Side-chain replacements in a nanobody against a CheY-like receiver

The surface covered by this nanobody was a largely helical patch on a CheY-like receiver from Gammaproteobacteria, where alanines, a leucine and a tyrosine lay among charged side chains. All structures and binding effects described here were computed, and none was measured.

Target sequence: MTLLLIVEDNDMNADMLTRRLRRKGYEIALACDGGEAVTMAQECRPALILMDLSLPVMDGYEATRRIKESGRCDAPIIALTAHALSEDRDKALAAGCDDYETKPVNFPRLLEKIERFLAAS

Starting nanobody: QVQLQESGGGLVQPGGSLRLSCAASGFISDDYTMSWVRQAPGEGREWVSSIFSSGGRAYYADSVKGRFTIARDNVKNTLYLLMDSLKSDDTAVYYCARFDFDTKDLSWGQGTQVTVSS

This is the structural model for those sequences.
Amino acid sequence: MTLLLIVEDNDMNADMLTRRLRRKGYEIALACDGGEAVTMAQECRPALILMDLSLPVMDGYEATRRIKESGRCDAPIIALTAHALSEDRDKALAAGCDDYETKPVNFPRLLEKIERFLAAS
Amino acid sequence: QVQLQESGGGLVQPGGSLRLSCAASGFISDDYTMSWVRQAPGEGREWVSSIFSSGGRAYYADSVKGRFTIARDNVKNTLYLLMDSLKSDDTAVYYCARFDFDTKDLSWGQGTQVTVSS
């Protein structure tokens, strides 16, 4: 069973993504801030990470840097960005995220991206 | 404020090689990431490669691993992308980008065209 890491501090968004992805057969780990994301990425070694960039304690940009710099987790990172801020999408790519999706999440499109990245690994 | 200028694009046959350069000028902080991002005609932007200032560790999209090499010359403030074994799917405008982790500022170049055609 393929493990995905969801990094999201909003309980409703996290629950919706978790429920839908589990229905598709994925195992889900959940982190609520950037520090937890870094720790869990290294310990659980997920196949893919969904990273909200606006996180408490340590934001998703910093979490992305630490995960990628560690060398302990090679998972692709899909950023979750605010729809109204096109600069956030450009910043996600420039910071080293593999791809992005805007919130509110279009689940069919997100799932297609997840499947594409997992097939390429 | 950092200004970025890409160069080195051009027309090349499949299997060929190119070296892209990105000259950086202006105010430069210590904690940033430099990236290459590309955009094919009619497509969204696609991350290609990044190199972080803190460790110099490089990352690559799966689609380019083993073919592309990102490198940084801190003396010249220049970022490079060495592209080998080019394919038609690599045809795109290639942008150099710099993200500052302290300020969250983004600098973005004008892009350089790479065309891989037989």

Residues are numbered sequentially along each chain, not by an antibody scheme. At the start, the binder's CDR2 lay against target K68 and E69, while CDR3 covered target Y61, D90, K91, A94 and A95. Each mutant was made from, and compared with, the best design so far, called the incumbent.

Predicted binding after D31N, in CDR1, was better than that of the starting design. The aspartate had formed a salt bridge with target R65, whereas the asparagine only grazed R65 and E62. Removing a negative charge near target E62 may have outweighed the lost bridge. This mutant became the incumbent.

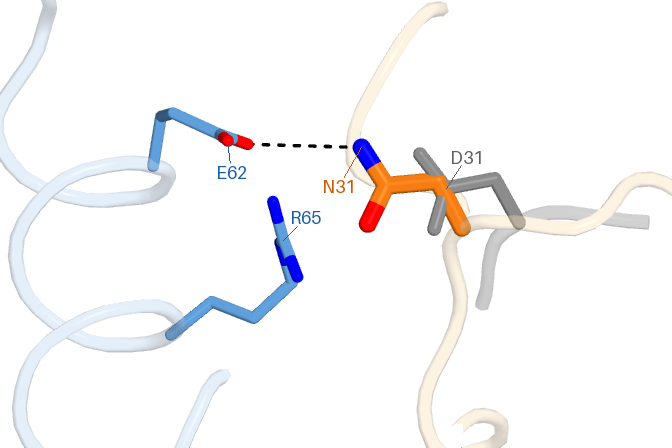
D31N beside target E62 and R65, with the old side chain gray, the new one orange and target residues blue. Throughout, dashed lines are the polar contacts of just the one model drawn; some don't hold up in repeat predictions, and the text doesn't count them.

Carrying L106E in CDR3, the modelled complex appeared about as stable as the incumbent, which was retained. The leucine had packed against target D90 and K91. The glutamate kept the K91 contact but approached target E87, so attraction and repulsion may have roughly cancelled.

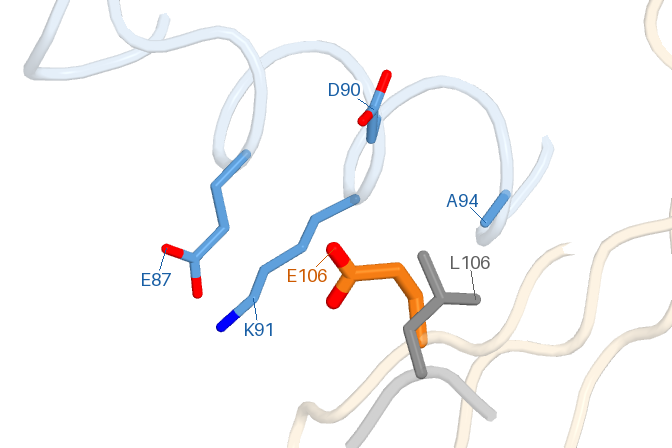
L106E with target E87, D90, K91 and A94.

Relative to the incumbent, T33Y in CDR1 was predicted to disfavor complex formation strongly. The threonine had lightly touched target A94 and A95, and the mutant could not be placed reliably on the target. There was perhaps too little room for a ring.

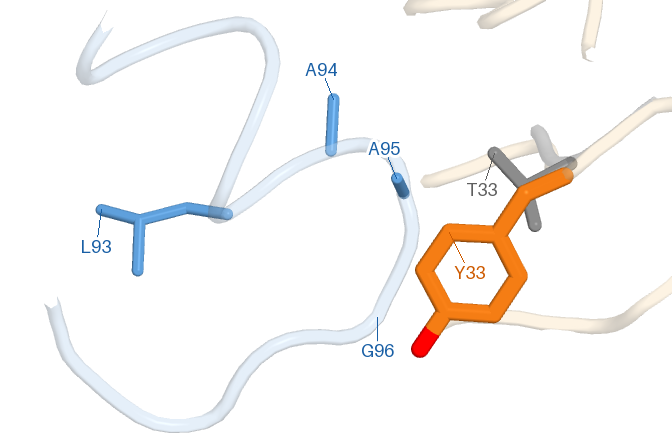
T33Y with target L93, A94, A95 and G96.

When F101W was introduced into CDR3, computed binding was weakened. Tryptophan lay against target Y61, R65 and A95, as phenylalanine had, but binder K104 lost its packing on Y61 and binder R57 its salt bridge to target D74. The larger ring may have shifted the surrounding interface.

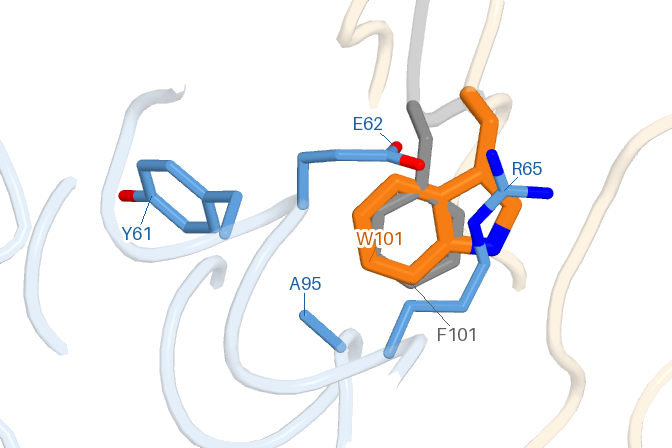
F101W with target Y61, E62, R65 and A95.

Predicted binding after S54Q, in CDR2, was on par with that of the incumbent. The serine's hydrogen bond to target E69 gave way to a glancing contact, which suggested that this bond contributed little on balance.

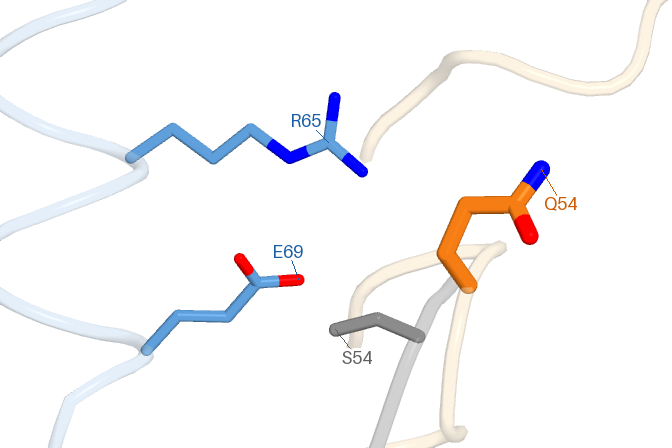
S54Q with target R65 and E69.

With F99R in CDR3, the modelled complex appeared far less stable than the incumbent. The phenylalanine had nestled among target Y61, K91, A94 and A95, and no dependable binding arrangement emerged for arginine. A positive charge was probably ill suited to a largely nonpolar site bordered by a lysine.

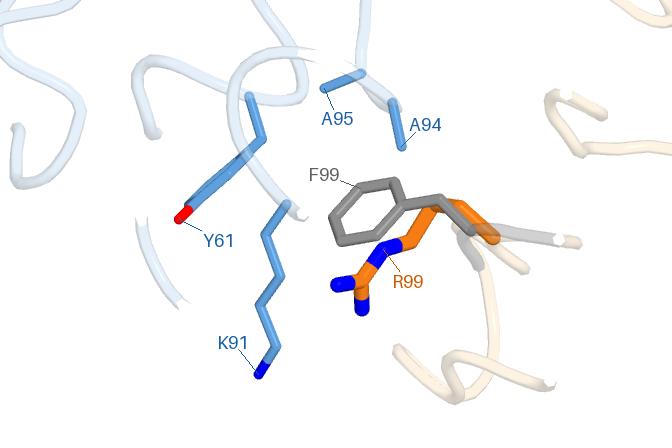
F99R laid onto the incumbent's pose, with target Y61, K91, A94 and A95.

In the prediction, L106F seemed to leave complex formation unaffected. The ring preserved the leucine's contacts with target D90 and K91 and also reached A94. The extra contact brought no evident advantage, and leucine stayed.

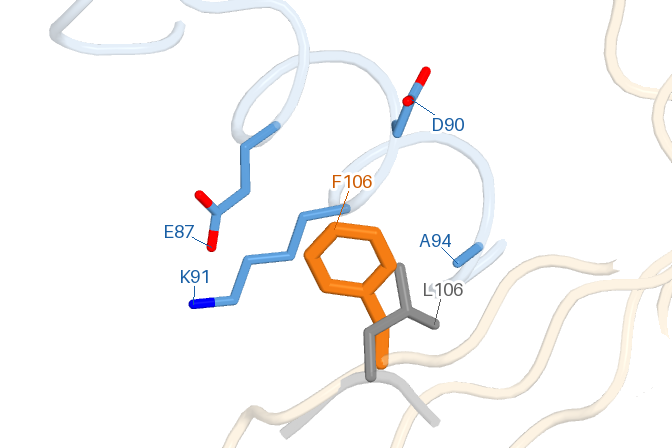
L106F with target E87, D90, K91 and A94.

Introducing F101A into the incumbent weakened predicted binding. Alanine was too short to maintain the ring's contacts with target Y61, R65 and A95. Binder R57 also lost its bonds to target D74 and the K68 backbone, so part of the cost may have arisen elsewhere.

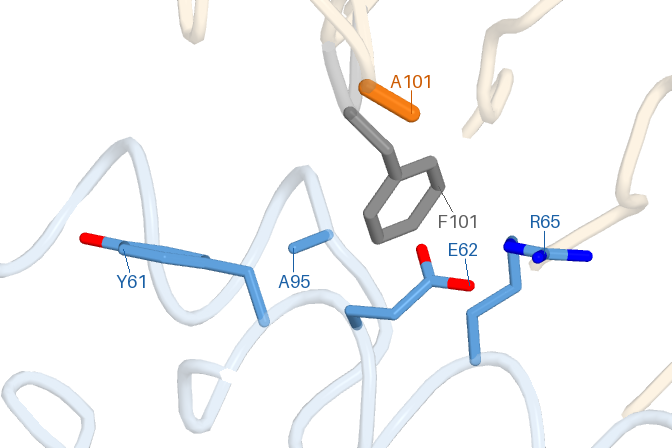
F101A with target Y61, E62, R65 and A95.

Computed binding after F99V was far worse than that of the incumbent. Valine still touched target K91, A94 and A95 but no longer reached Y61, and binder F101 and K104 lost packing too. Nonpolar character alone was apparently insufficient without the reach of the ring.

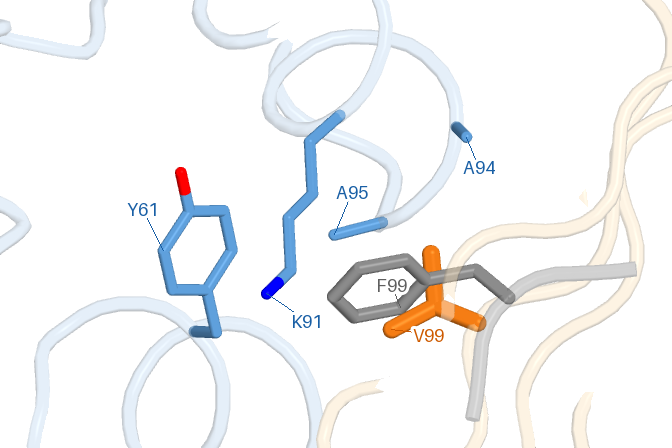
F99V with target Y61, K91, A94 and A95.

Carrying F99M, the modelled complex appeared less stable than the incumbent. Methionine reached the same target residues as phenylalanine, including Y61, and its penalty was smaller than valine's. A flexible chain probably filled the site less well than a flat ring, although binder R57 also lost its hydrogen bond to the target K68 backbone.

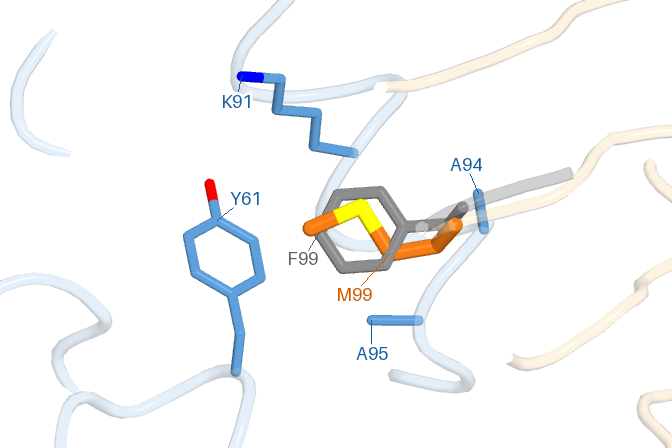
F99M with target Y61, K91, A94 and A95.

Compared with the incumbent, L106R was predicted to disfavor complex formation heavily. Leucine had rested on target D90 and K91, but the mutant yielded no trustworthy placement from which to read new contacts. Since glutamate and phenylalanine had been tolerated, a long, positive side chain beside K91 was a plausible cause.

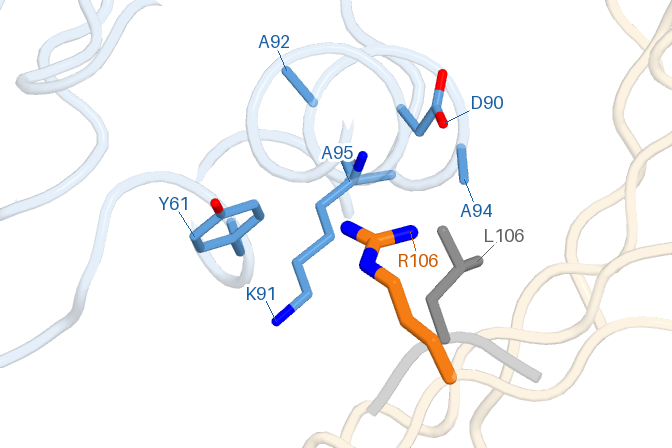
L106R laid onto the incumbent's pose, with target Y61, D90, K91 and A94 among the residues drawn.

When F101E was introduced, computed binding was left essentially unchanged. Of the ring's packing partners, glutamate kept only target R65, and it sat near the like charge of target E62. Attraction to R65 may have compensated, though no salt bridge was seen. Phenylalanine was retained.

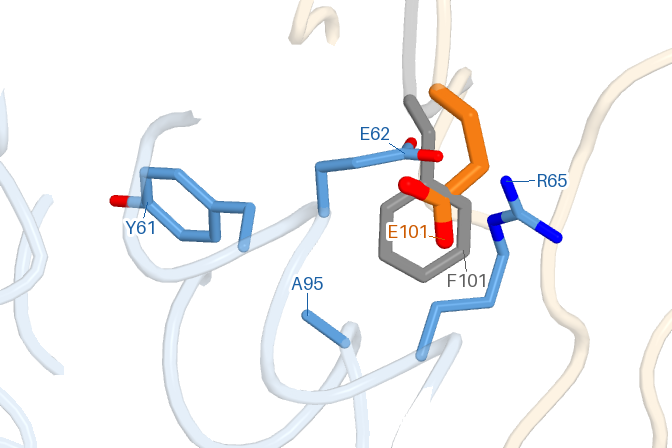
F101E with target Y61, E62, R65 and A95.

Predicted binding after A58T, in CDR2, was better than that of the incumbent. Neither alanine nor threonine made a lasting contact with the target. However, binder W47 gained packing against target D90 and A94, and the backbone of binder S54 gained a hydrogen bond to target E69. The branched threonine may have acted indirectly, by adjusting how CDR2 and the adjacent framework sat. This mutant, D31N+A58T, became the incumbent.

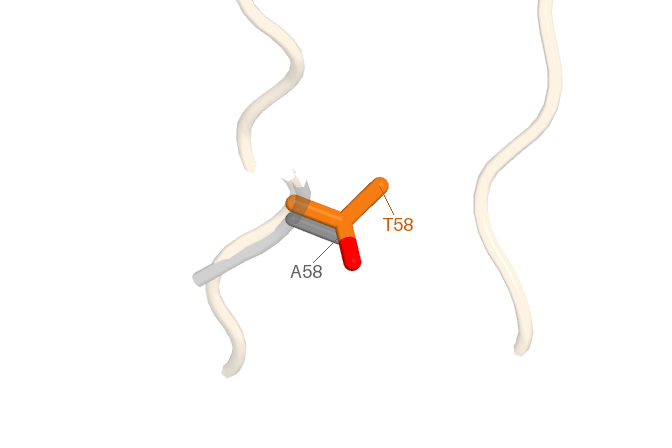
A58T, with no target residue near enough to be drawn.

With S53N in CDR2, the modelled complex appeared about as stable as the new incumbent. Both side chains merely brushed target E69, and the backbone hydrogen bond from binder S54 to E69 disappeared without evident cost.

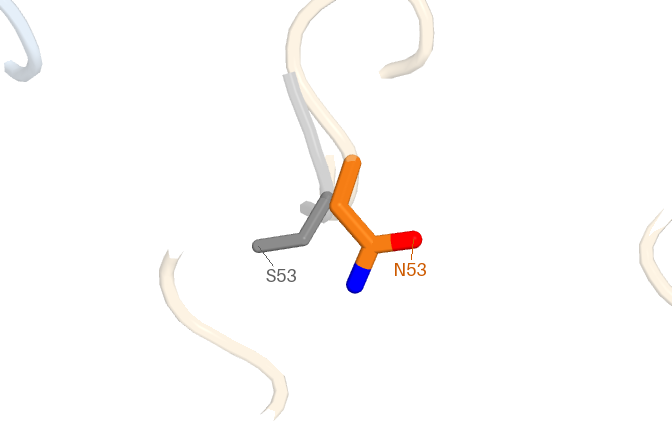
S53N, with no target residue close enough to appear.

Relative to the incumbent, G55Y in CDR2 seemed to leave predicted complex formation unaffected. Glycine had scarcely touched target E69, while tyrosine formed a hydrogen bond to it through the backbone. The ring itself found no packing partner, which may explain the lack of gain.

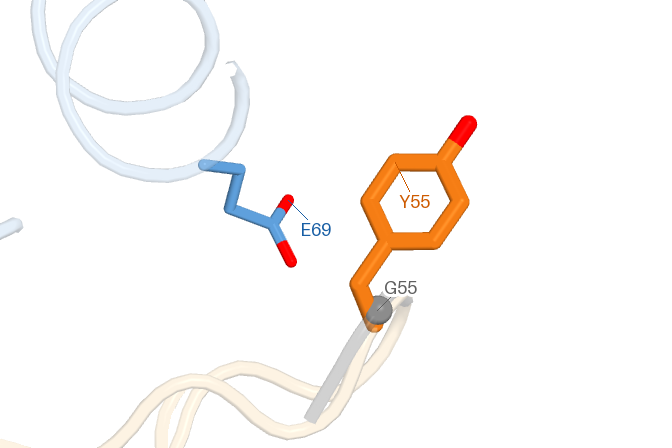
G55Y with target E69.

Introducing F101Y left computed binding much as it was. Tyrosine preserved the packing on target Y61, R65 and A95 and added a hydrogen bond to the A95 backbone. That bond may only have repaid the cost of taking the hydroxyl out of water, and the incumbent stood.

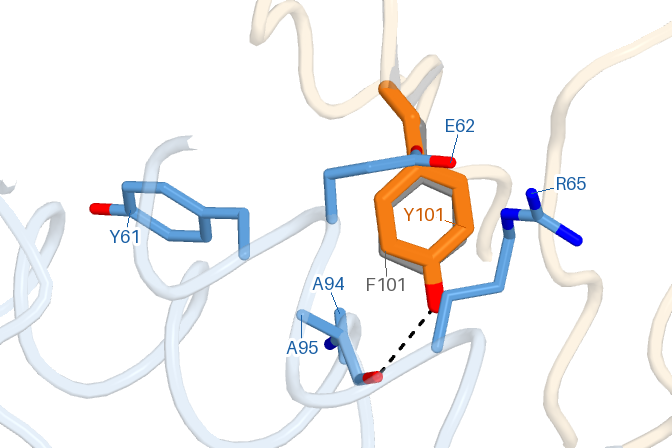
F101Y with target Y61, E62, R65, A94 and A95.

Predicted binding after F101Q was worse than that of the incumbent. Glutamine held on to target R65 but not Y61 or A95, and binder N31 lost the hydrogen bonds that it made in this incumbent to target E62 and R65. The similarly sized glutamate had been tolerated in the previous incumbent, perhaps because its charge offset the lost packing as a neutral amide could not.

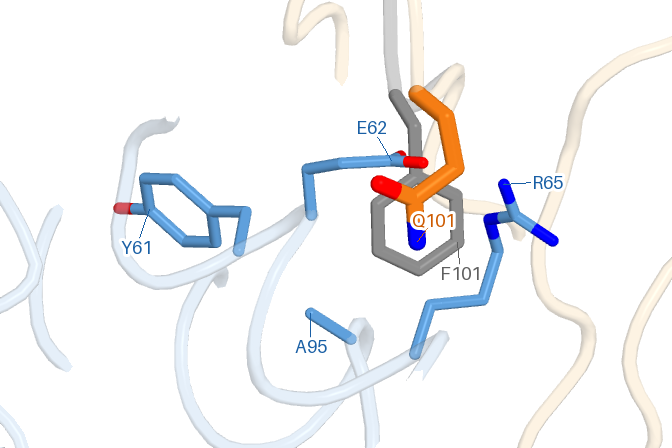
F101Q with target Y61, E62, R65 and A95.

Carrying S35Y in CDR1, the modelled complex appeared far less stable than the incumbent, in which the serine had no persistent target contact. Tyrosine reached target A94, but binder W47 lost its packing on target D90, L93 and A94. The new ring had probably displaced a more useful neighbor.

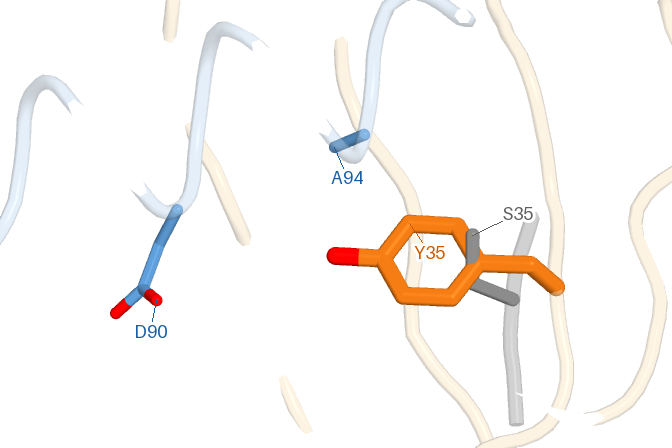
S35Y with target D90 and A94.

The best design overall was therefore D31N+A58T. Its predicted binding was far better than that of the starting nanobody, and its interface was modelled with confidence.

Final nanobody: QVQLQESGGGLVQPGGSLRLSCAASGFISDNYTMSWVRQAPGEGREWVSSIFSSGGRTYYADSVKGRFTIARDNVKNTLYLLMDSLKSDDTAVYYCARFDFDTKDLSWGQGTQVTVSS

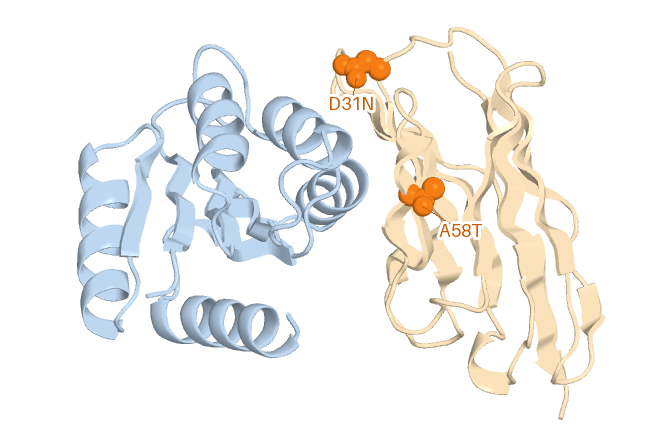
The final complex, with the target pale blue, the binder pale orange and the side chains from D31N+A58T as orange spheres.

Taken together, the predictions favored a binder that covered target Y61, K91, A94 and A95 with well-fitted nonpolar side chains. Binder position 99 was especially demanding, with phenylalanine ahead of methionine and far ahead of valine or arginine. Position 101 accepted phenylalanine, tyrosine or glutamate, but fared worse with tryptophan, alanine or glutamine. Position 106 accepted leucine, phenylalanine or glutamate. Around this center, binder W47 lay on target D90, L93 and A94, binder F52 lay on target R65, K68, E69 and A95, and binder R45, R57 and K104 paired with target D90, D74 and D59, respectively, although none of these binder residues was varied.

Elsewhere on the binder, the predictions favored neutral asparagine over aspartate at 31 and threonine over alanine at 58, and were indifferent to the replacements tried at 53, 54 and 55. They argued most strongly against arginine at 99 or 106, a short side chain such as valine at 99, and bulky tyrosine in place of the small residues at 33 and 35.